Substitutions in a minibinder against Mu-like prophage FluMu protein gp41

The binder covers a mostly helical surface of Mu-like prophage FluMu protein gp41, where hydrophobic side chains lie among amides and charged groups, beside a largely polar loop. The binder itself is a helical protein of 94 residues. All structures and binding effects described here are computed, not measured.

Target sequence: MKTRLKLGVLYNGTLHHDVLVKILTVGGECQAAEVISDLGLSDKETLSTAEQMLVDLAYLAQQVEFDGIPREAVTPAYLLDNLATDDYVLINNEINQLRKKRMGVSEDQETANEA

Starting binder: SRKKRQRKKLKKKMRRVMKKIRKVLEKGEKKRKQGDIKAATELLQEAQELKAELNDLLEELQDVGIEDEDIPDVFEYNLTKNAVKRFARKIAAQ

Computed backbone of the complex, before any changes:
């Protein structure tokens, strides 16, 4: 599902507003787990708040594609530094809306829930 | 307004459920470290049921409309959801 960010993300001096939001696949789950392991966070007993955010962003990175930014550049650290909180919430909302449409939950009762 | 009051009510319920999840996960981690995997697994199941309730509450909040004042609750929701997933992975590794 394509959407437009409110503030956009900065990459190589250019501000990018166009994002494709997608469902977390099994492959995406596995890739996020590898990224979390590479950060040394998979077996750590306790995580700081910043580390918890890196874990969250590892999953989020698998659910977004930014027009004009290579997939390999969209890391948890990049998102931590460049994704505005307004846009973080927007992306999470779009993911949930996409999931609802795929499940068909809203088809007959969407009017009350579209707000 | 009615929407602001509705969001406030939903956030209060979400915070209560997230607090319960944190307590259940803390207890579950203690049992896991003691080697009581059966008790830890039962606590994981309880946390997953509470997570399902939490997911429903977030969906209701999103349906009402997320405002800037709600952003911290969305963050806490995602961190709580991930904490349950992380605990599940620890149990599976036992």
């Amino acid at each position: 599902m394509k959407t437009r960010l409110k503030l956009g993300v900065l990459y190589n001096g250019t501000l990018h507003h166009d994002v494709l939001v997608k469902i977390l696949t099994v492959g995406g789950e596995c890739q996020a787990a590898e990224v979390i392991s590479d950060l040394g966070l998979s077996d750590k007993e306790t995580l700081s708040t910043a580390e918890q955010m890196l874990v969250d962003l590892a999953y989020l990175a698998q659910q977004v594609e930014f027009d004009g930014i290579p997939r390999e550049a969209v890391t948890p650290a990049y998102l931590l530094d460049n994704l505005a909180t307004d846009d973080y919430v927007l992306i999470n909302n779009e993911i949930n809306q996409l999931r609802k449409k795929r499940m068909g939950v809203s088809e007959d009762q969407e009017t009350a829930n579209e707000a | 307004s009615r929407k602001k009051r509705q969001r406030k009510k939903l956030k209060k319920k979400m915070r209560r459920v997230m607090k319960k999840i944190r307590k259940v996960l803390e207890k579950g981690e203690k049992k896991r470290k003691q080697g009581d995997i059966k008790a830890a697994t039962e606590l994981l199941q309880e946390a997953q049921e509470l997570k399902a309730e939490l997911n429903d509450l977030l969906e209701e909040l999103q349906d009402v409309g997320i405002e800037d004042e709600d952003i911290p609750d969305v963050f806490e929701y995602n961190l709580t959801k991930n904490a349950v997933k992380r605990f599940a992975r620890k149990i599976a590794a036992q």

Each variant is made from the best binder so far, called the working design, and compared with it. Substitutions are always in the binder.

The first variant combines D63→A in helix 2 with N82→S in helix 3. D63 forms a salt bridge with target K100, and N82 hydrogen-bonds to target D56. Introduced into the binder, the pair conserves predicted affinity and is not kept. S82 retains the hydrogen bond, while A63 loses the bridge. The pose shifts, and a new bridge from binder D68 to target K6 may compensate.

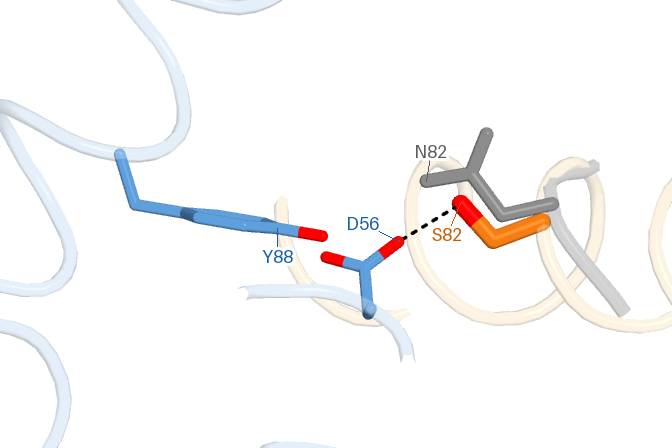
N82→S with target D56 and Y88, the old binder laid onto the new pose; the old side chain is gray, the new one orange and target residues blue. In every panel, a dashed line is a polar contact in that particular model; the text goes by what most predictions agree on, which may be fewer bonds.

L79→R changes a helix 3 leucine that rests against target Q52 and M53. Relative to the working design, it lowers predicted affinity. No reliable pose emerges, but a charge is probably ill suited to a nonpolar contact with methionine.

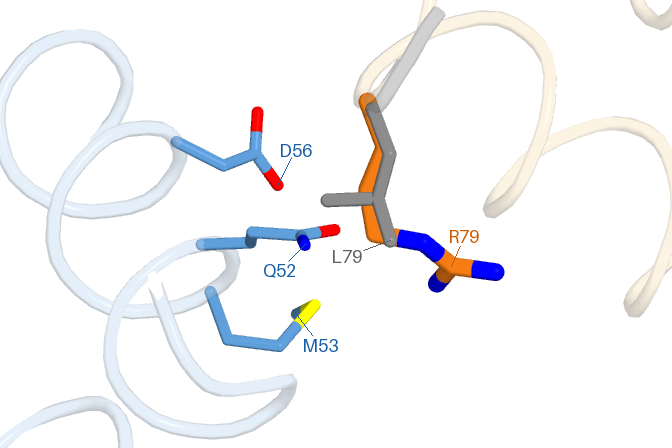
L79→R with target Q52, M53 and D56.

Next come E59→D in helix 2 and K90→R in helix 3. E59 has no lasting contact, and K90 hydrogen-bonds to the backbone of target E45. This variant is predicted to bind more tightly, and both substitutions enter the working design. D59 hydrogen-bonds to target N96 and pairs with target K100, R90 bonds to the backbone of target K44, and binder N82 settles against target Y59. The aspartate's contacts could explain the gain, although neither substitution is tested alone.

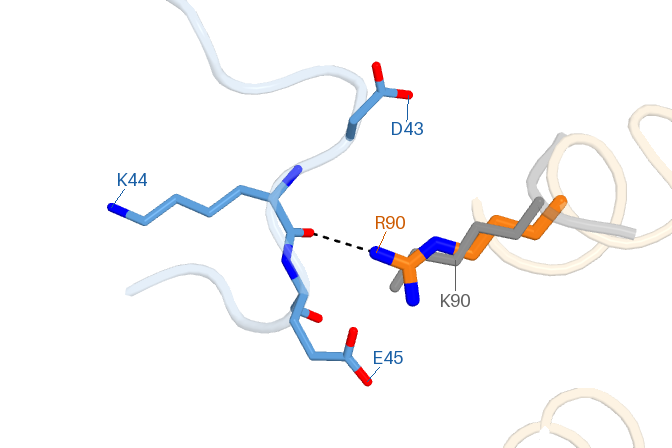
K90→R with target D43, K44 and E45.

K85→R replaces a helix 3 lysine that forms a salt bridge with target E29 and lies against target Y59. It is neutral for modelled binding, so lysine stays. Arginine makes the same contacts, suggesting that either long cation serves, though binder N82 loses touch with target Y59.

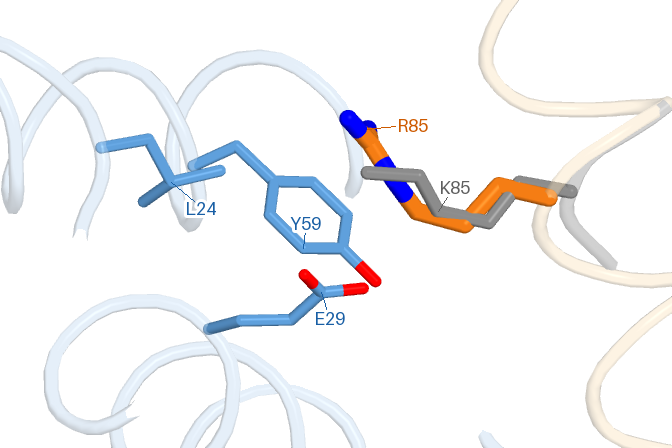
K85→R with target L24, E29 and Y59.

I71→S and F75→N alter helix 3, where I71 touches target V89 and F75 sits against target M53, T85 and Y88. Together they severely compromise predicted affinity. The binder can no longer be placed with confidence. Smaller polar side chains probably cover this hydrophobic patch poorly, but the share of each is unknown.

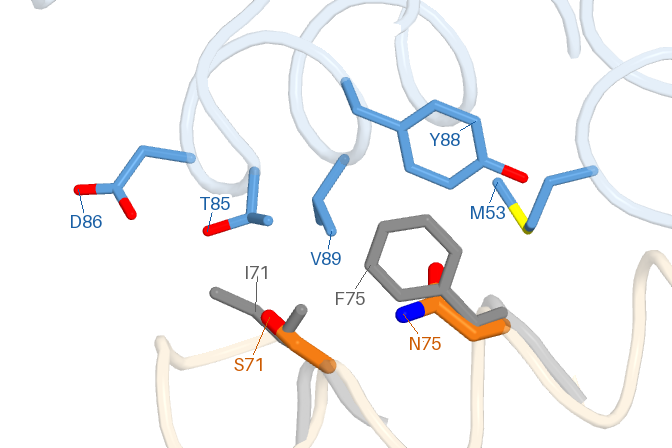
I71→S and F75→N, laid onto the earlier pose, with target M53, T85, D86, Y88 and V89.

R89→F replaces a helix 3 arginine that pairs with target E29. Against the working design, it reduces computed affinity. The resulting pose is uncertain, and a plausible cause is that phenylalanine offers the glutamate no opposite charge.

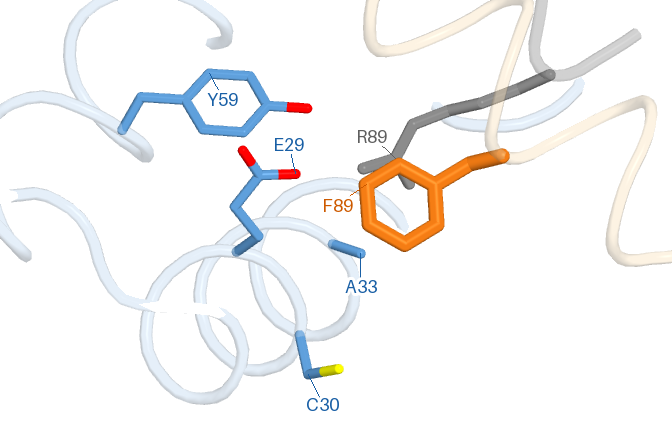
R89→F with target E29, C30, A33 and Y59.

R86→W acts a turn earlier, where arginine hydrogen-bonds to the backbone of target L41 and K44 and leans on target L47. The variant is expected to bind more loosely, and it has no dependable pose. A rigid indole probably cannot reproduce arginine's reach, charge and hydrogen bonding.

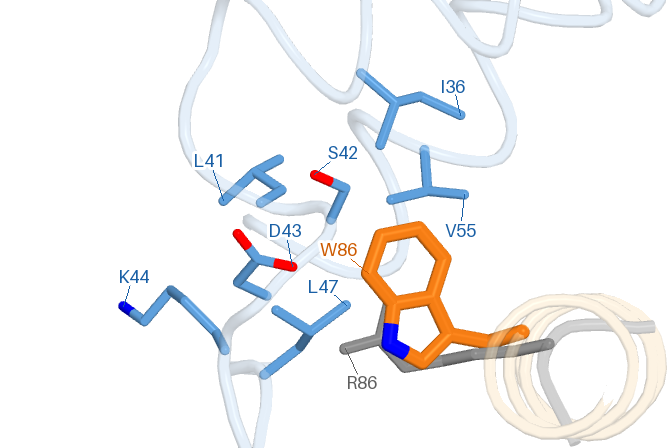
R86→W with target L41, K44, L47 and their neighbors.

V74→L enlarges a helix 3 side chain that touches target V89. It is strongly favorable for predicted binding and joins the working design. Leucine still meets target V89, but the pose shifts. Binder R32 takes over from K33 in a salt bridge with target E45, and binder D68 pairs with target K6, while binder D59 and Q62 lose contacts with target N96. The longer side chain may seat the whole binder better.

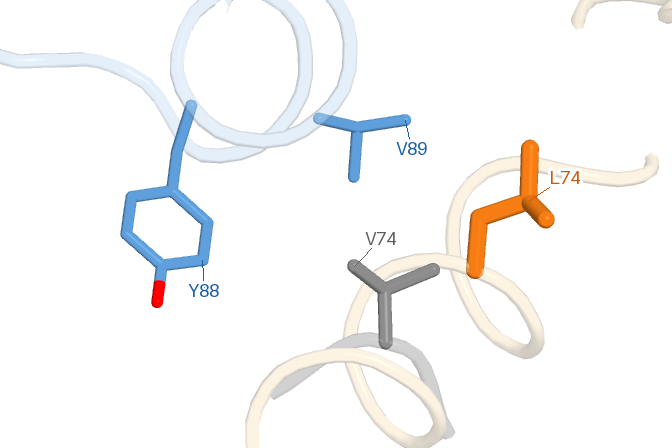
V74→L with target Y88 and V89.

The next variant pairs K33→R in helix 1 with R86→N. In the current pose, K33 touches target E45 and hydrogen-bonds to target T46. R86 lies along target Q52 and V55, hydrogen-bonds to that glutamine and forms a salt bridge with target D56. With both substitutions, predicted affinity is greatly compromised. R33 keeps only the contact with target E45, and N86 merely grazes the surface. The binder shifts, gaining a hydrogen bond from its N82 to target D56 but losing salt bridges to target E45 and K100, which may add to the cost.

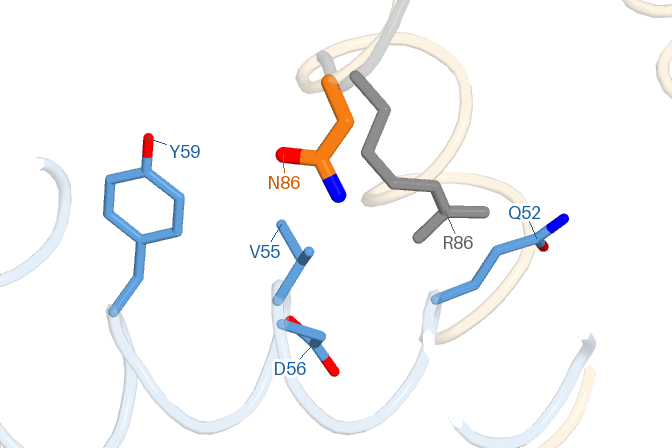
R86→N with target Q52, V55, D56 and Y59.

E29→H and I71→V follow. Binder E29, in helix 1, sits near the like charge of target E45, and I71 rests on target D86 and V89. The pair leaves computed affinity at baseline and is not adopted. H29 makes no lasting contact, and V71 touches only target D86. Relief of repulsion may offset lost packing, or both effects may be small.

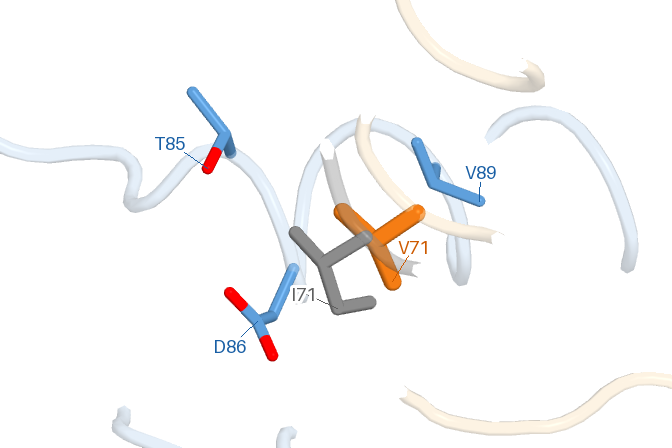
I71→V with target T85, D86 and V89.

Q62→M comes with F75→W. Q62, in helix 2, hydrogen-bonds to target N93, and F75 lies against target T85 and Y88. Binding is predicted to be far looser, with no trustworthy pose. Tryptophan may be too bulky, methionine may forfeit a useful hydrogen bond, or both.

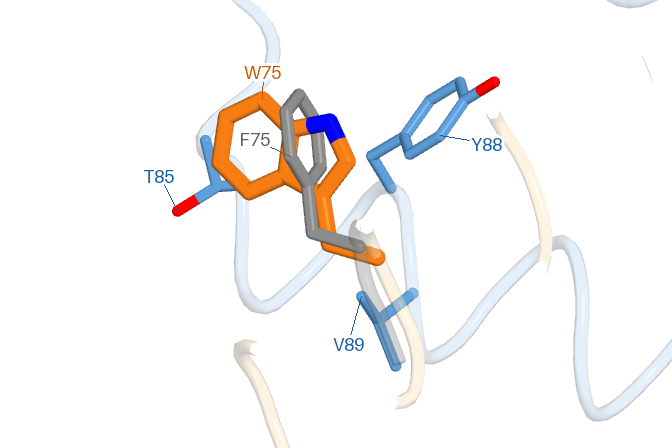
F75→W, laid onto the earlier pose, with target T85, Y88 and V89.

A52→F puts a ring at a helix 2 position that has no stable target contact. It is neutral for predicted binding and is set aside. The ring only brushes target E114, probably too lightly to matter.

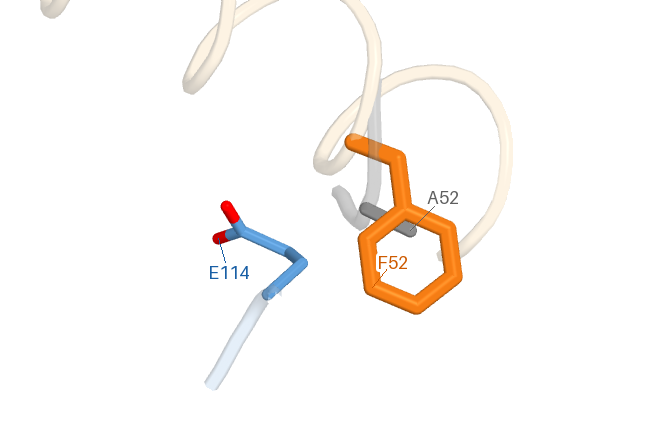
A52→F with target E114.

F75→Y and R90→K change the ring beside target T85 and Y88 and the arginine bonded to the backbone of target K44 and E45. Modelled affinity is conserved, and the working design stands. Y75 keeps the ring's contacts and adds target M53 and V89, while K90 bonds only to the backbone of target E45. Both conservative changes seem tolerated, though opposing effects could cancel.

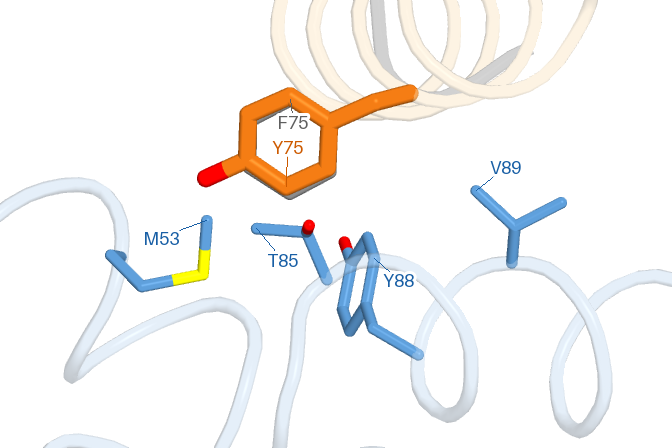
F75→Y with target M53, T85, Y88 and V89.

R86→K changes the residue that engages target Q52, V55 and D56. Compared with the working design, it sharply lowers predicted affinity and leaves the pose unresolved. Positive charge alone appears insufficient, perhaps because the site needs arginine's longer reach and its broad, hydrogen-bonding guanidinium group.

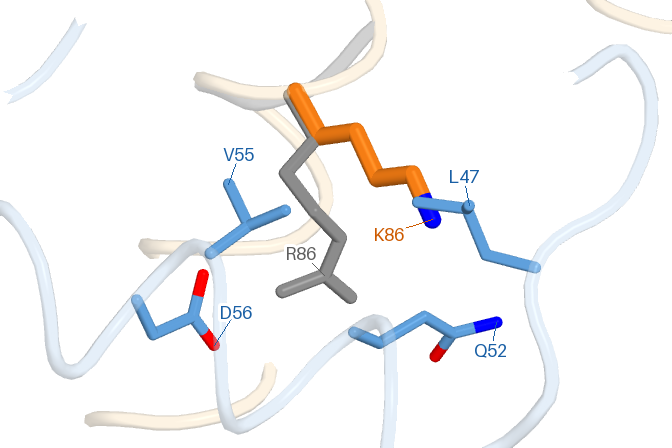
R86→K, laid onto the earlier pose, with target L47, Q52, V55 and D56.

K33→R now appears alone, replacing the lysine that contacts target E45 and T46. Expected binding is on par with the working design, which keeps lysine. Arginine still touches target E45 but drops the hydrogen bond to target T46, apparently at little cost. This points to R86→N as the main source of the earlier pair's loss.

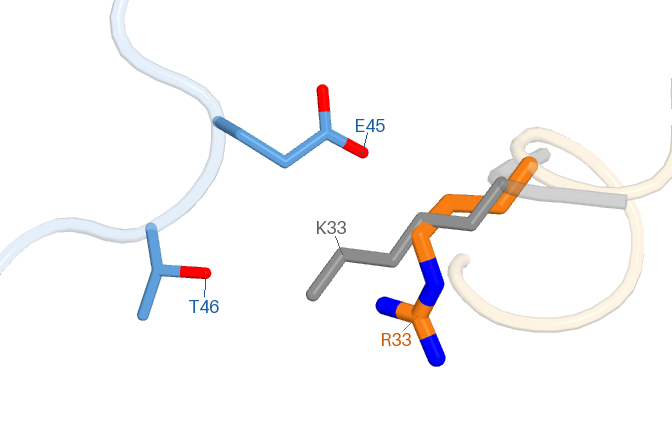
K33→R with target E45 and T46.

N78→Y replaces a helix 3 asparagine lying against target Y88 and N92. It is favorable for computed binding and is carried forward. Tyrosine lies along target N92 and N93, hydrogen-bonding to their backbone and to the side chains of target N93 and N96. Binder Q62 gives up its bond to target N93. A broad ring with a polar tip seems to suit this amide-rich stretch.

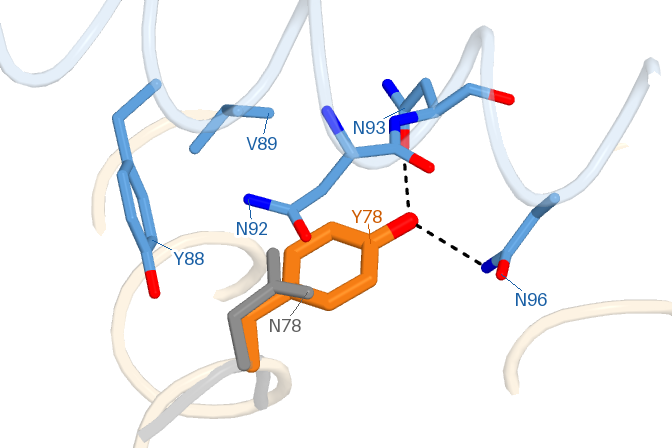
N78→Y with target Y88, V89, N92, N93 and N96.

L58→M is combined with R89→K. L58, in helix 2, skims target N96, while R89 now rests on target Y59 and hydrogen-bonds to it. Introduced together, they conserve predicted affinity and are not kept. M58 skims target N93, and K89 stays against target Y59 while pairing with target E29. Binder Q62 loses a hydrogen bond to target K100. Position 89 seems to accept either long cation.

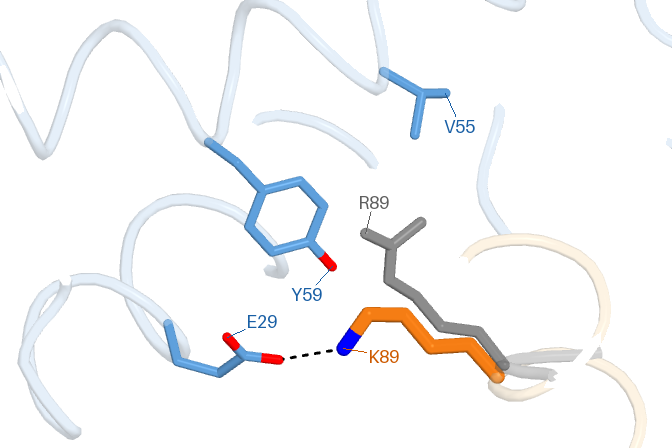
R89→K with target E29, V55 and Y59.

The best design overall carries E59→D, V74→L, N78→Y and K90→R. It has a confidently modelled interface and is predicted to bind far better than the starting binder.

Final binder: SRKKRQRKKLKKKMRRVMKKIRKVLEKGEKKRKQGDIKAATELLQEAQELKAELNDLLDELQDVGIEDEDIPDLFEYYLTKNAVKRFARRIAAQ

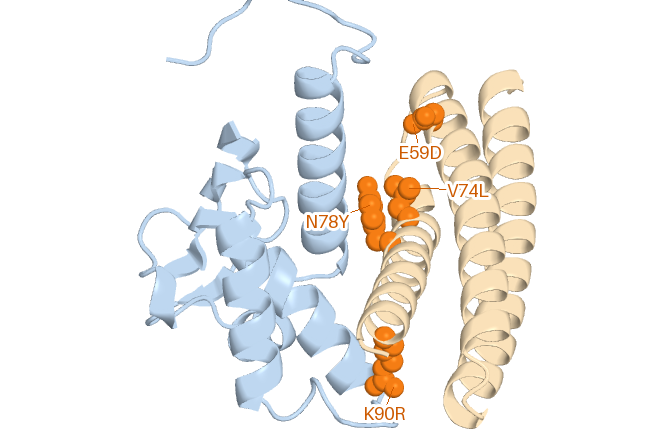
The final complex, with the target pale blue, the binder pale orange and side chains that differ from the start as orange spheres.

The predictions favor an interface carried by binder helix 3. Its hydrophobic part uses positions 71, 74, 75 and 79 to cover the patch around target M53, Y88 and V89. Leucine is much preferred to valine at 74, and phenylalanine, or apparently tyrosine, fits at 75. At binder position 78, tyrosine supplies both packing and hydrogen bonds to the target's asparagines.

Farther along the helix, the predictions favor arginine specifically at 86, facing target Q52 and D56, whereas binder positions 85, 89 and 90 seem to take arginine or lysine. Salt bridges from binder R32, D59 and D68 to target E45, K100 and K6, respectively, complete the interface. The changes to avoid are arginine at 79, phenylalanine at 89, and lysine, tryptophan or asparagine at 86. Small polar residues at both 71 and 75 are also disfavored, as is tryptophan at 75 combined with methionine at 62.